Client: How does a helical minibinder grip a site made of strands and loops, where an aromatic ring, charged side chains and exposed backbone all call for different partners? The target is a HutD-family protein from Alphaproteobacteria.

Target sequence: MSIRHLPASDYVTLPWKNGTGSTDEVCLLPEEATRDAFEVRVSRATIAEPGLFSAFAGVERTITLIEGAALSLDFGTHRAELAPLQPYTFDSGLTPHGNPTSGPVRVLNVMAARNAWKLGPARILTRGEHIETAQEEMIVLFAVRGGCEIAGSSQTVSLQEGDSALLDEHAFVGLLADAAVLAVPLKRGQVRD

Starting binder: SEEELEEEEEEELQAVIDVARYIAEGTAAGKLSPEYLKELLEMLGRRIKRYLEVVEENRRKRR

Modelled complex:
Amino acid sequence: MSIRHLPASDYVTLPWKNGTGSTDEVCLLPEEATRDAFEVRVSRATIAEPGLFSAFAGVERTITLIEGAALSLDFGTHRAELAPLQPYTFDSGLTPHGNPTSGPVRVLNVMAARNAWKLGPARILTRGEHIETAQEEMIVLFAVRGGCEIAGSSQTVSLQEGDSALLDEHAFVGLLADAAVLAVPLKRGQVRD
Amino acid sequence: SEEELEEEEEEELQAVIDVARYIAEGTAAGKLSPEYLKELLEMLGRRIKRYLEVVEENRRKRR
Repeated sequence: MSIRHLPASDYVTLPWKNGTGSTDEVCLLPEEATRDAFEVRVSRATIAEPGLFSAFAGVERTITLIEGAALSLDFGTHRAELAPLQPYTFDSGLTPHGNPTSGPVRVLNVMAARNAWKLGPARILTRGEHIETAQEEMIVLFAVRGGCEIAGSSQTVSLQEGDSALLDEHAFVGLLADAAVLAVPLKRGQVRD
Repeated sequence: SEEELEEEEEEELQAVIDVARYIAEGTAAGKLSPEYLKELLEMLGRRIKRYLEVVEENRRKRR
């Protein structure tokens, strides 16, 4: 059980070929994973122009608008309108057309392969609170605004704005003034569909 | 403004209260190991220190 600190200074930033955005790789799990074969991928993307999302077959994605005003996702059959700090989960095998209708946005993506993990309901923390993690659970924490401190059983990890952490133990997340923290739970499954 | 100073002080105090309440509840329930309690008490100390610093800084601004 541990708290794994993922400071923003360690993210690997990859500009898009067309120059209209970039992606910061926060982490890939397991350790040997790649963008093409992962159980969990956490990334922060800047979306400056309309465009189609890439397809990731067998993957669920929770996307959260962390900077900017609005992002529209058009799936053809329906449309999702994302407001700041409203996590939204969809089948990442789909390729919605994303449109940052009120200027550039940043999003935090937590992606999980369904054969390995199930995404739980994401939350935005605005007050200090205890987080329970069962066996076979992990929580992705991301400091959207301000900072926080994560007190576990034997260590405390500090997140600055933009940092992430992987939490697989019970912890108290103490928010600094005017802070907001995204929490995305994942439960390891043995789903064979 | 005075409203901004009061809001800042209230937010810092709320951070103190949040961890203090958790410590009190966890202690009453017998759920905190000595090691975990140490981490929580150290967090509480940092939140208290920050609150007091903000109050003192704001007193100087109010002169």

Consultant: It has to cover nonpolar surface while replacing the hydrogen bonds that polar groups would otherwise make with water. All structures and binding outcomes here are computed, not measured.

Client: The first trial combines E12->K, D18->N, E35->D and R47->E. Binder E12 rests on target A177, D18 engages target R127 and G128, E35 grazes target S153, and R47 pairs with target E149. What is the consequence for binding?

Consultant: Greatly reduced binding is predicted, so the start remains the incumbent, our best design so far. No reliable pose emerges. Removing salt bridges from both helices is a plausible cause.

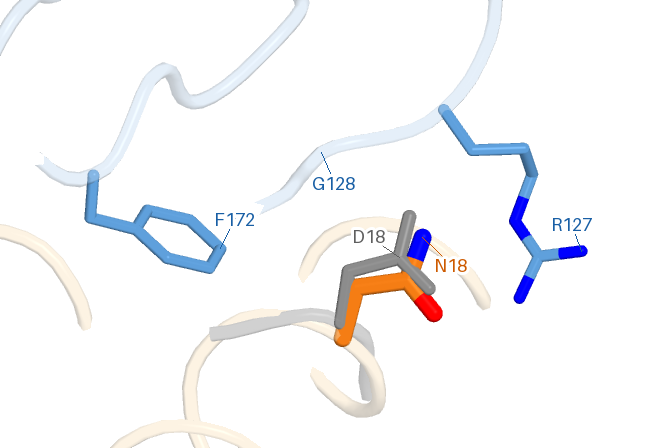
D18->N overlaid on the earlier pose, with the old side chain gray, the new one orange, and target R127, G128 and F172 blue. Dashes in these pictures mark polar contacts in a single prediction; the text follows the consensus of the predictions, so the two can differ.

Client: What is your verdict on A15->N, I17->L, E39->Q and L52->I? Binder A15 grazes target L175, while E39 lies against target S154 and Q155 and hydrogen-bonds to T156. The other two make no steady contact.

Consultant: Favourable; predicted binding goes up, and this becomes the incumbent. N15 hydrogen-bonds to target R127 and the L175 backbone, Q39 keeps the glutamate's contacts, and binder Y36 gains target H130 and A171. The added hydrogen bonds may explain it, though no substitution can be credited alone.

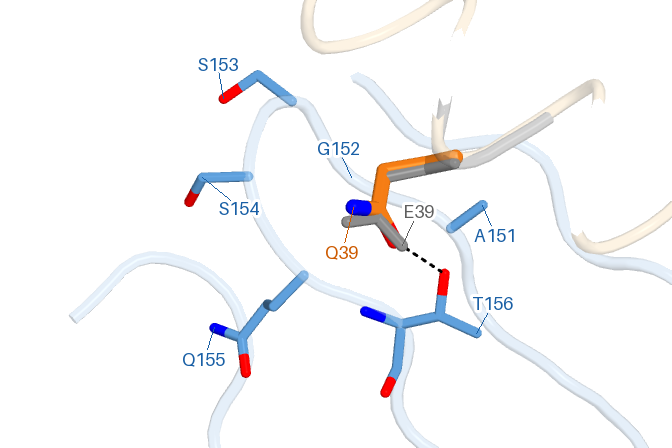
E39->Q beside the target stretch from A151 to T156.

Client: Is E11->I, Q14->D, E35->L and M43->W a gain-of-binding combination? Binder E11 contacts target A177 and D178, Q14 leans on target R127, E35 grazes target S153, and M43 sits on target E149, A151, F172 and G174.

Consultant: No, it loses heavily in predicted binding and cannot be placed with confidence. Tryptophan may be too bulky for methionine's space, but the other substitutions could also be responsible.

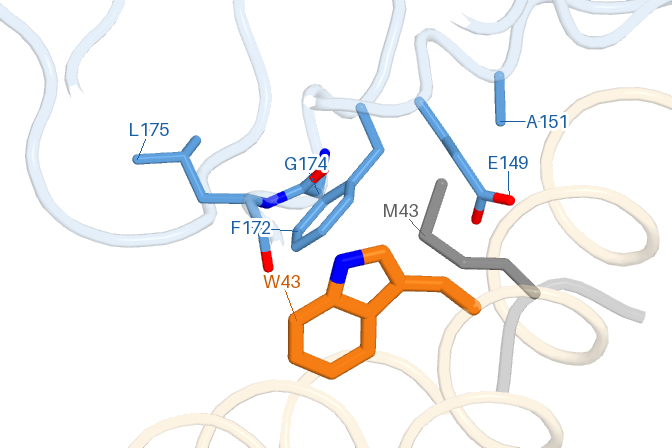
M43->W overlaid on the earlier pose, near target E149, A151, F172 and G174.

Client: Do E11->M, Q14->D, N15->W and V19->F make the binder stick better? On the target, the old residues respectively touch A177 and D178, R127, both R127 and L175, and F172.

Consultant: No, modelled binding is far worse, with no dependable pose. Two large aromatics on the first helix's contact face might crowd the target.

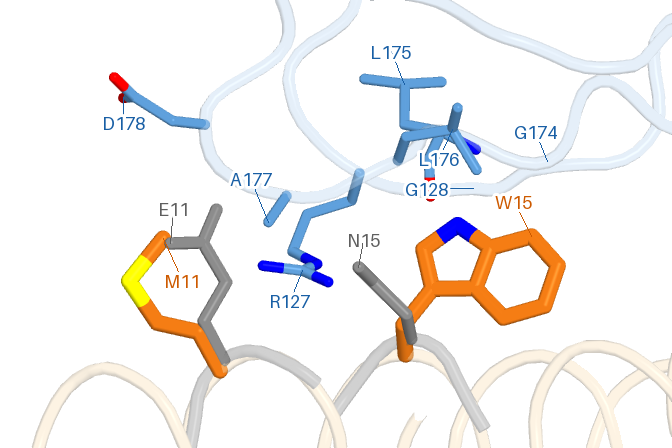
N15->W and E11->M overlaid on the earlier pose, near target R127, L175, A177 and D178.

Client: Would you expect E11->K, Q39->N, L40->M and M43->N to loosen the hold? Binder E11 bonds to the target's D178 backbone, Q39 bonds to target T156, and L40 and M43 both touch target F172.

Consultant: Yes, it is predicted to loosen greatly, leaving the pose uncertain. Disturbing the nonpolar cover over target F172 is one possible reason.

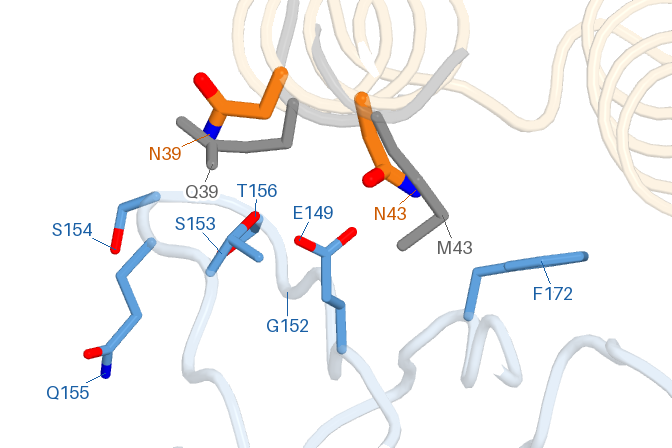
Q39->N and M43->N overlaid on the earlier pose, near target E149, T156 and F172.

Client: Summarise the effect of E11->A alone. This glutamate in the first helix touches target A177 and bonds to the backbone of D178, close to that residue's negative charge.

Consultant: Enhanced binding is predicted, making this the incumbent. A11 only brushes target A177, but binder E12 and N15 now bond to that residue's backbone. N15 loses its bond to target R127, and binder R21 comes near the same arginine. Relief of repulsion between the acids probably outweighs these costs.

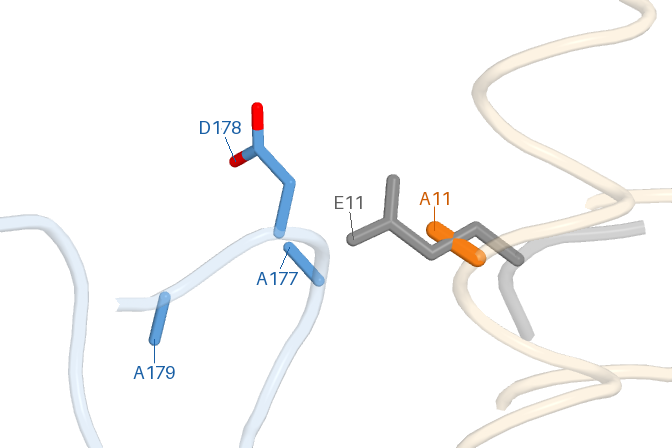
E11->A beside target A177, D178 and A179.

Client: What verdict would you give Q39->L? From the second helix, the glutamine lies against target S154 and Q155 and bonds to the backbone and side chain of T156.

Consultant: Unfavourable; computed binding falls sharply. Leucine keeps the packing but cannot make those hydrogen bonds, and binder Y36 loses target H130 and A171. This stretch seems to need a polar partner.

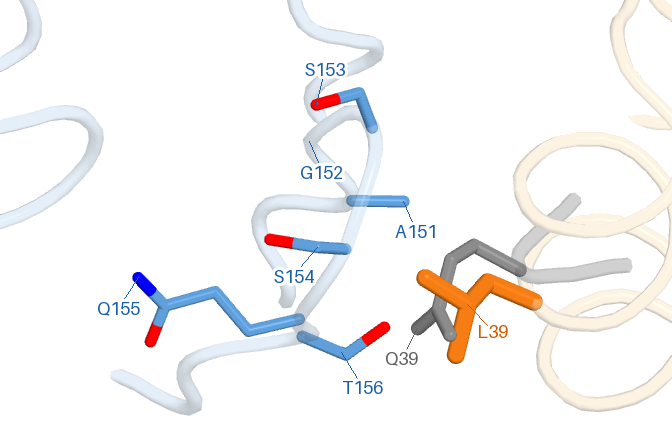
Q39->L beside target S154, Q155 and T156.

Client: Should D18->N alone count as a gain of binding? The aspartate in the first helix forms a salt bridge with target R127 and bonds to the G128 backbone.

Consultant: No, a large loss is predicted. N18 still touches target G128 but makes neither bond, and binder Q14 and Y36 lose some packing. Since the two side chains are nearly the same size, the negative charge is probably what matters.

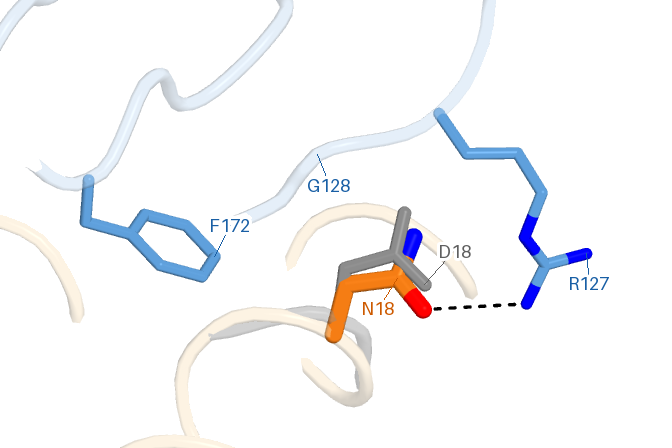
D18->N beside target R127, G128 and F172.

Client: Does the binder stick better with E12->I, D18->N, L40->M and R46->H? Binder E12 bonds to the target's A177 backbone, L40 touches target F172, and D18 and R46 pair with target R127 and E149 respectively.

Consultant: No, expected binding is much worse, and there is no trustworthy pose to inspect. D18->N could suffice, given its effect alone, so little can be inferred about the others.

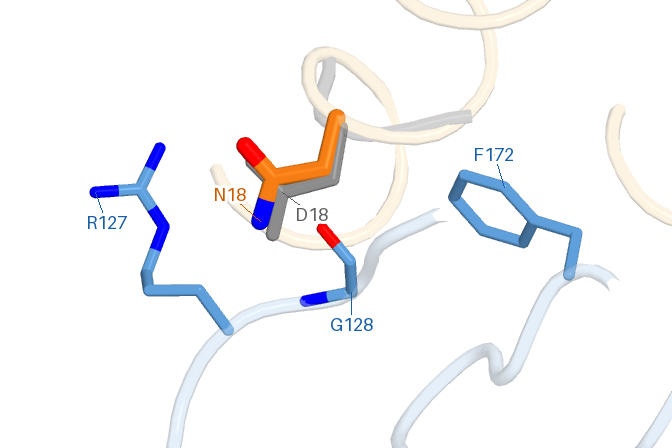
D18->N overlaid on the earlier pose, near target R127, G128 and F172.

Client: Would E12->F loosen the hold? That glutamate hydrogen-bonds to the backbone of A177 in a target loop.

Consultant: Yes, the modelled hold loosens. F12 rests against target A177, and binder R47 gains bonds to the target backbone at G174 and L175. Apparently these do not make up for losing the glutamate.

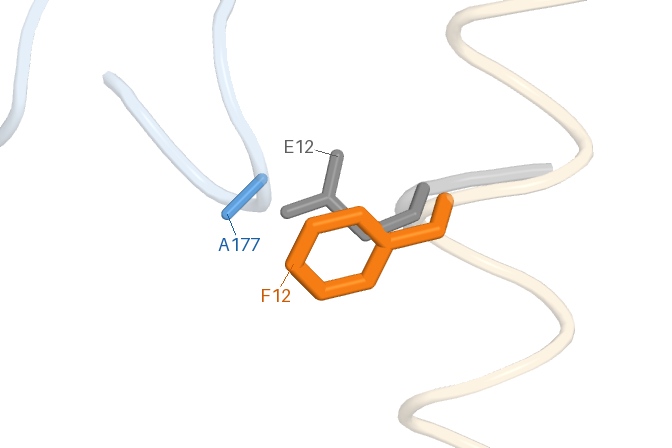
E12->F beside target A177.

Client: Summarise the consequence of Y22->F. This tyrosine in the first helix lies against target H130 and F172 and hydrogen-bonds to the histidine.

Consultant: Predicted binding is essentially unaltered, so the incumbent stays. F22 loses the hydrogen bond but touches both residues, suggesting that the hydroxyl is dispensable.

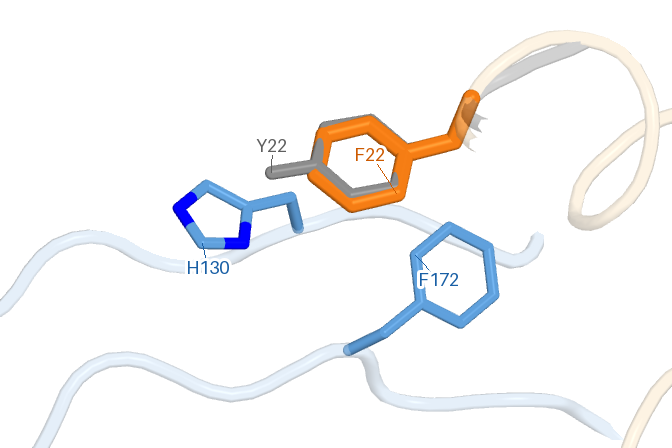
Y22->F beside target H130 and F172.

Client: What is the verdict on Y22->F with A24->I, E35->K and Y36->W? Binder Y22 touches target H130 and F172, A24 has no steady contact, and E35 grazes target S153. Y36 bonds to target H130 and the F172 backbone, also touching G152, S153 and A171.

Consultant: Neutral; computed binding is about flat, and none is carried forward. W36 keeps the packing, adds target H170, and bonds to the backbone at A151 and S153, perhaps replacing the tyrosine's bonds. F22 retains its ring contacts, while I24 and K35 make little or no contact.

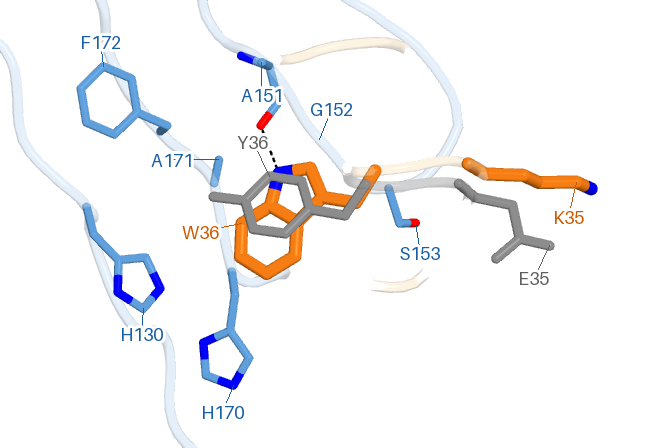
Y36->W and E35->K near target H130, A151, S153, H170 and F172.

Client: Do E12->R, Y36->F, Q39->L and M43->I give a gain of binding? The first three replace hydrogen-bond partners of target A177, H130, F172 and T156, while binder M43 covers the patch around target A151 and F172.

Consultant: No, they bring a large predicted loss and no convincing pose. Q39->L is already costly alone, and removing further hydrogen bonds may compound it.

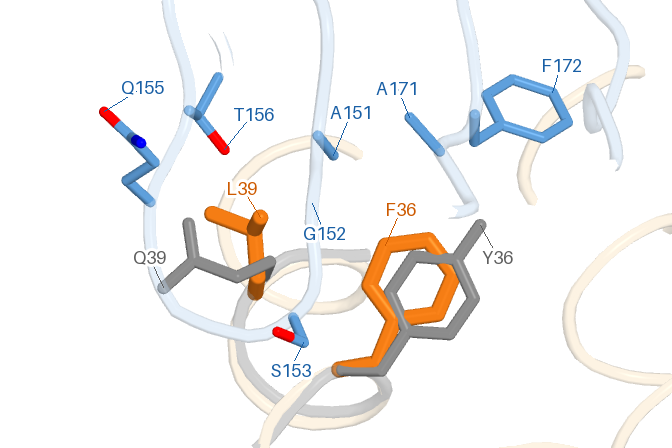
Y36->F and Q39->L overlaid on the earlier pose, near target S153, T156 and F172.

Client: Do N15->R, Q39->N, M43->I and R47->M improve the grip? Binder N15 bonds to the target backbone at L175 and A177, Q39 bonds to target T156, M43 covers that same patch, and R47 pairs with target E149.

Consultant: No, predicted binding stays roughly where it is, and the incumbent stands. R15 lies along target L175 to A177 and against the like-charged R127. N39 bonds to the target backbone at G152 and S153, I43 touches target E149 to A151 and T156, and M47 meets target E149, G174 and L176. New contacts plausibly offset the lost ones.

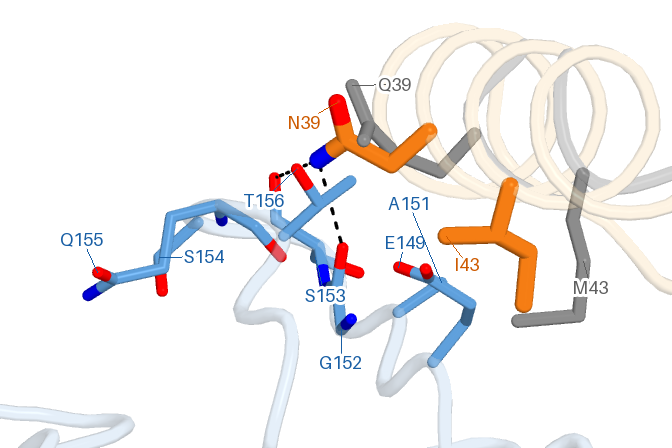
Q39->N and M43->I near target E149, A151, G152, S153 and T156.

Client: Would you expect Y36->F alone to loosen the hold? This tyrosine in the second helix bonds to target H130 and the F172 backbone.

Consultant: Yes, the predicted hold is far looser. F36 touches target A151 to S153 and A171, with a backbone-to-backbone bond to S153, but both tyrosine bonds vanish. As a tryptophan-containing variant is tolerated, the position likely needs a ring that can donate a hydrogen bond.

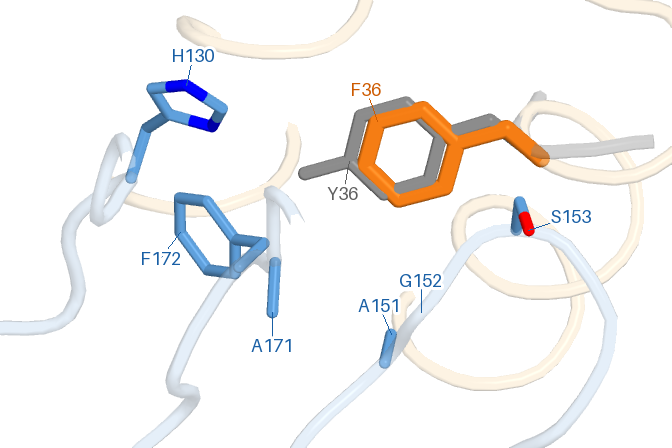
Y36->F beside target H130, S153, A171 and F172.

Client: Summarise N15->G, R21->E, E35->N and Y36->F together. Binder N15 bonds to target L175 and A177, R21 sits near target R127, E35 grazes target S153, and Y36 bonds to target H130 and F172.

Consultant: Strongly reduced binding is computed. G15 and E21 have no steady contact, N35 still grazes the target, and binder E12 loses its hydrogen bond. F36 again lacks the tyrosine's bonds, which could explain the drop despite removing a like-charge pairing.

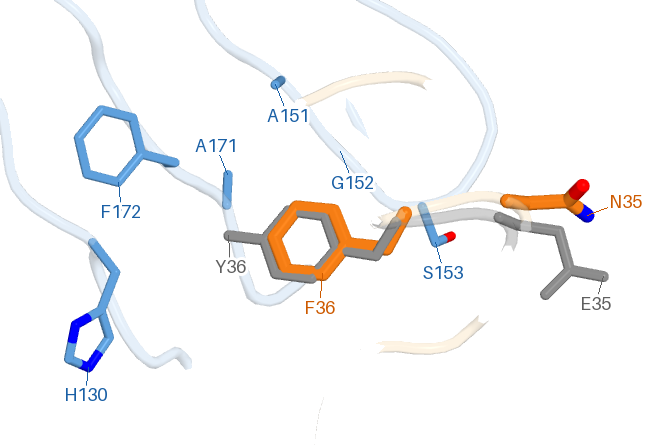
Y36->F and E35->N near target H130, S153 and F172.

Client: What verdict does Y22->H get? The tyrosine touches target H130 and F172, hydrogen-bonding to the former.

Consultant: Neutral; expected binding hardly moves. H22 touches both without the hydrogen bond, and binder Y36 loses some packing. As with phenylalanine, a ring appears sufficient here.

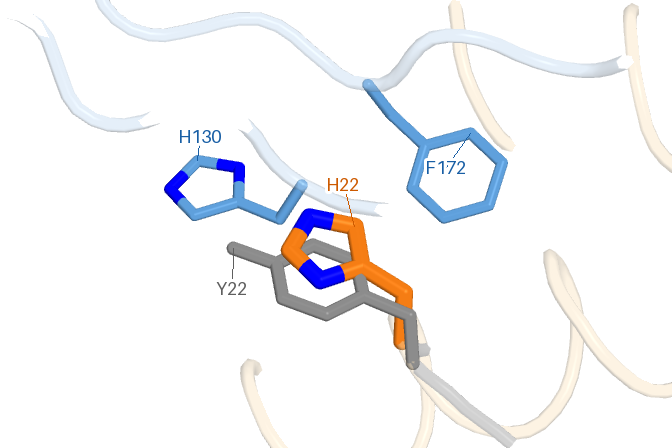
Y22->H beside target H130 and F172.

Client: Which design is best overall?

Consultant: The incumbent carrying E11->A, A15->N, I17->L, E39->Q and L52->I. It is predicted to bind far better than the start, with a confidently modelled interface.

Final binder: SEEELEEEEEAELQNVLDVARYIAEGTAAGKLSPEYLKQLLEMLGRRIKRYIEVVEENRRKRR

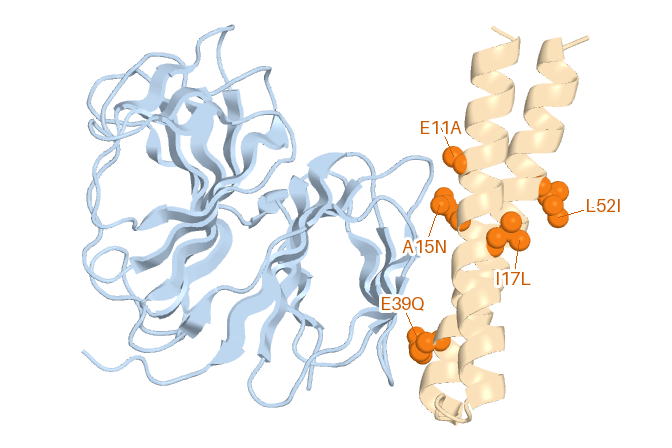
The final complex, with the target pale blue, the binder pale orange, and side chains that differ from the start as orange spheres.

Client: What does this target want from a binder?

Consultant: On the binder's first helix, the predictions favour aspartate at 18 for target R127, alanine over glutamate at 11 near target D178, and polar side chains at 12 and 15 to meet the target backbone around A177. The evidence for 15 comes only from combinations. Position 22 accepts tyrosine, phenylalanine or histidine.

On the second helix, they favour a hydrogen-bonding aromatic at 36 and an amide at 39 for the target stretch from G152 to T156. Nonpolar binder residues 19, 40 and 43 cover target F172, and arginines 46 and 47 pair with target E149, although none of these is tested alone and one neutral combination replaces both 43 and 47. The predictions argue against neutralising binder D18, removing the hydroxyl of Y36, or trading the hydrogen bonds at 12 and 39 for purely hydrophobic contact.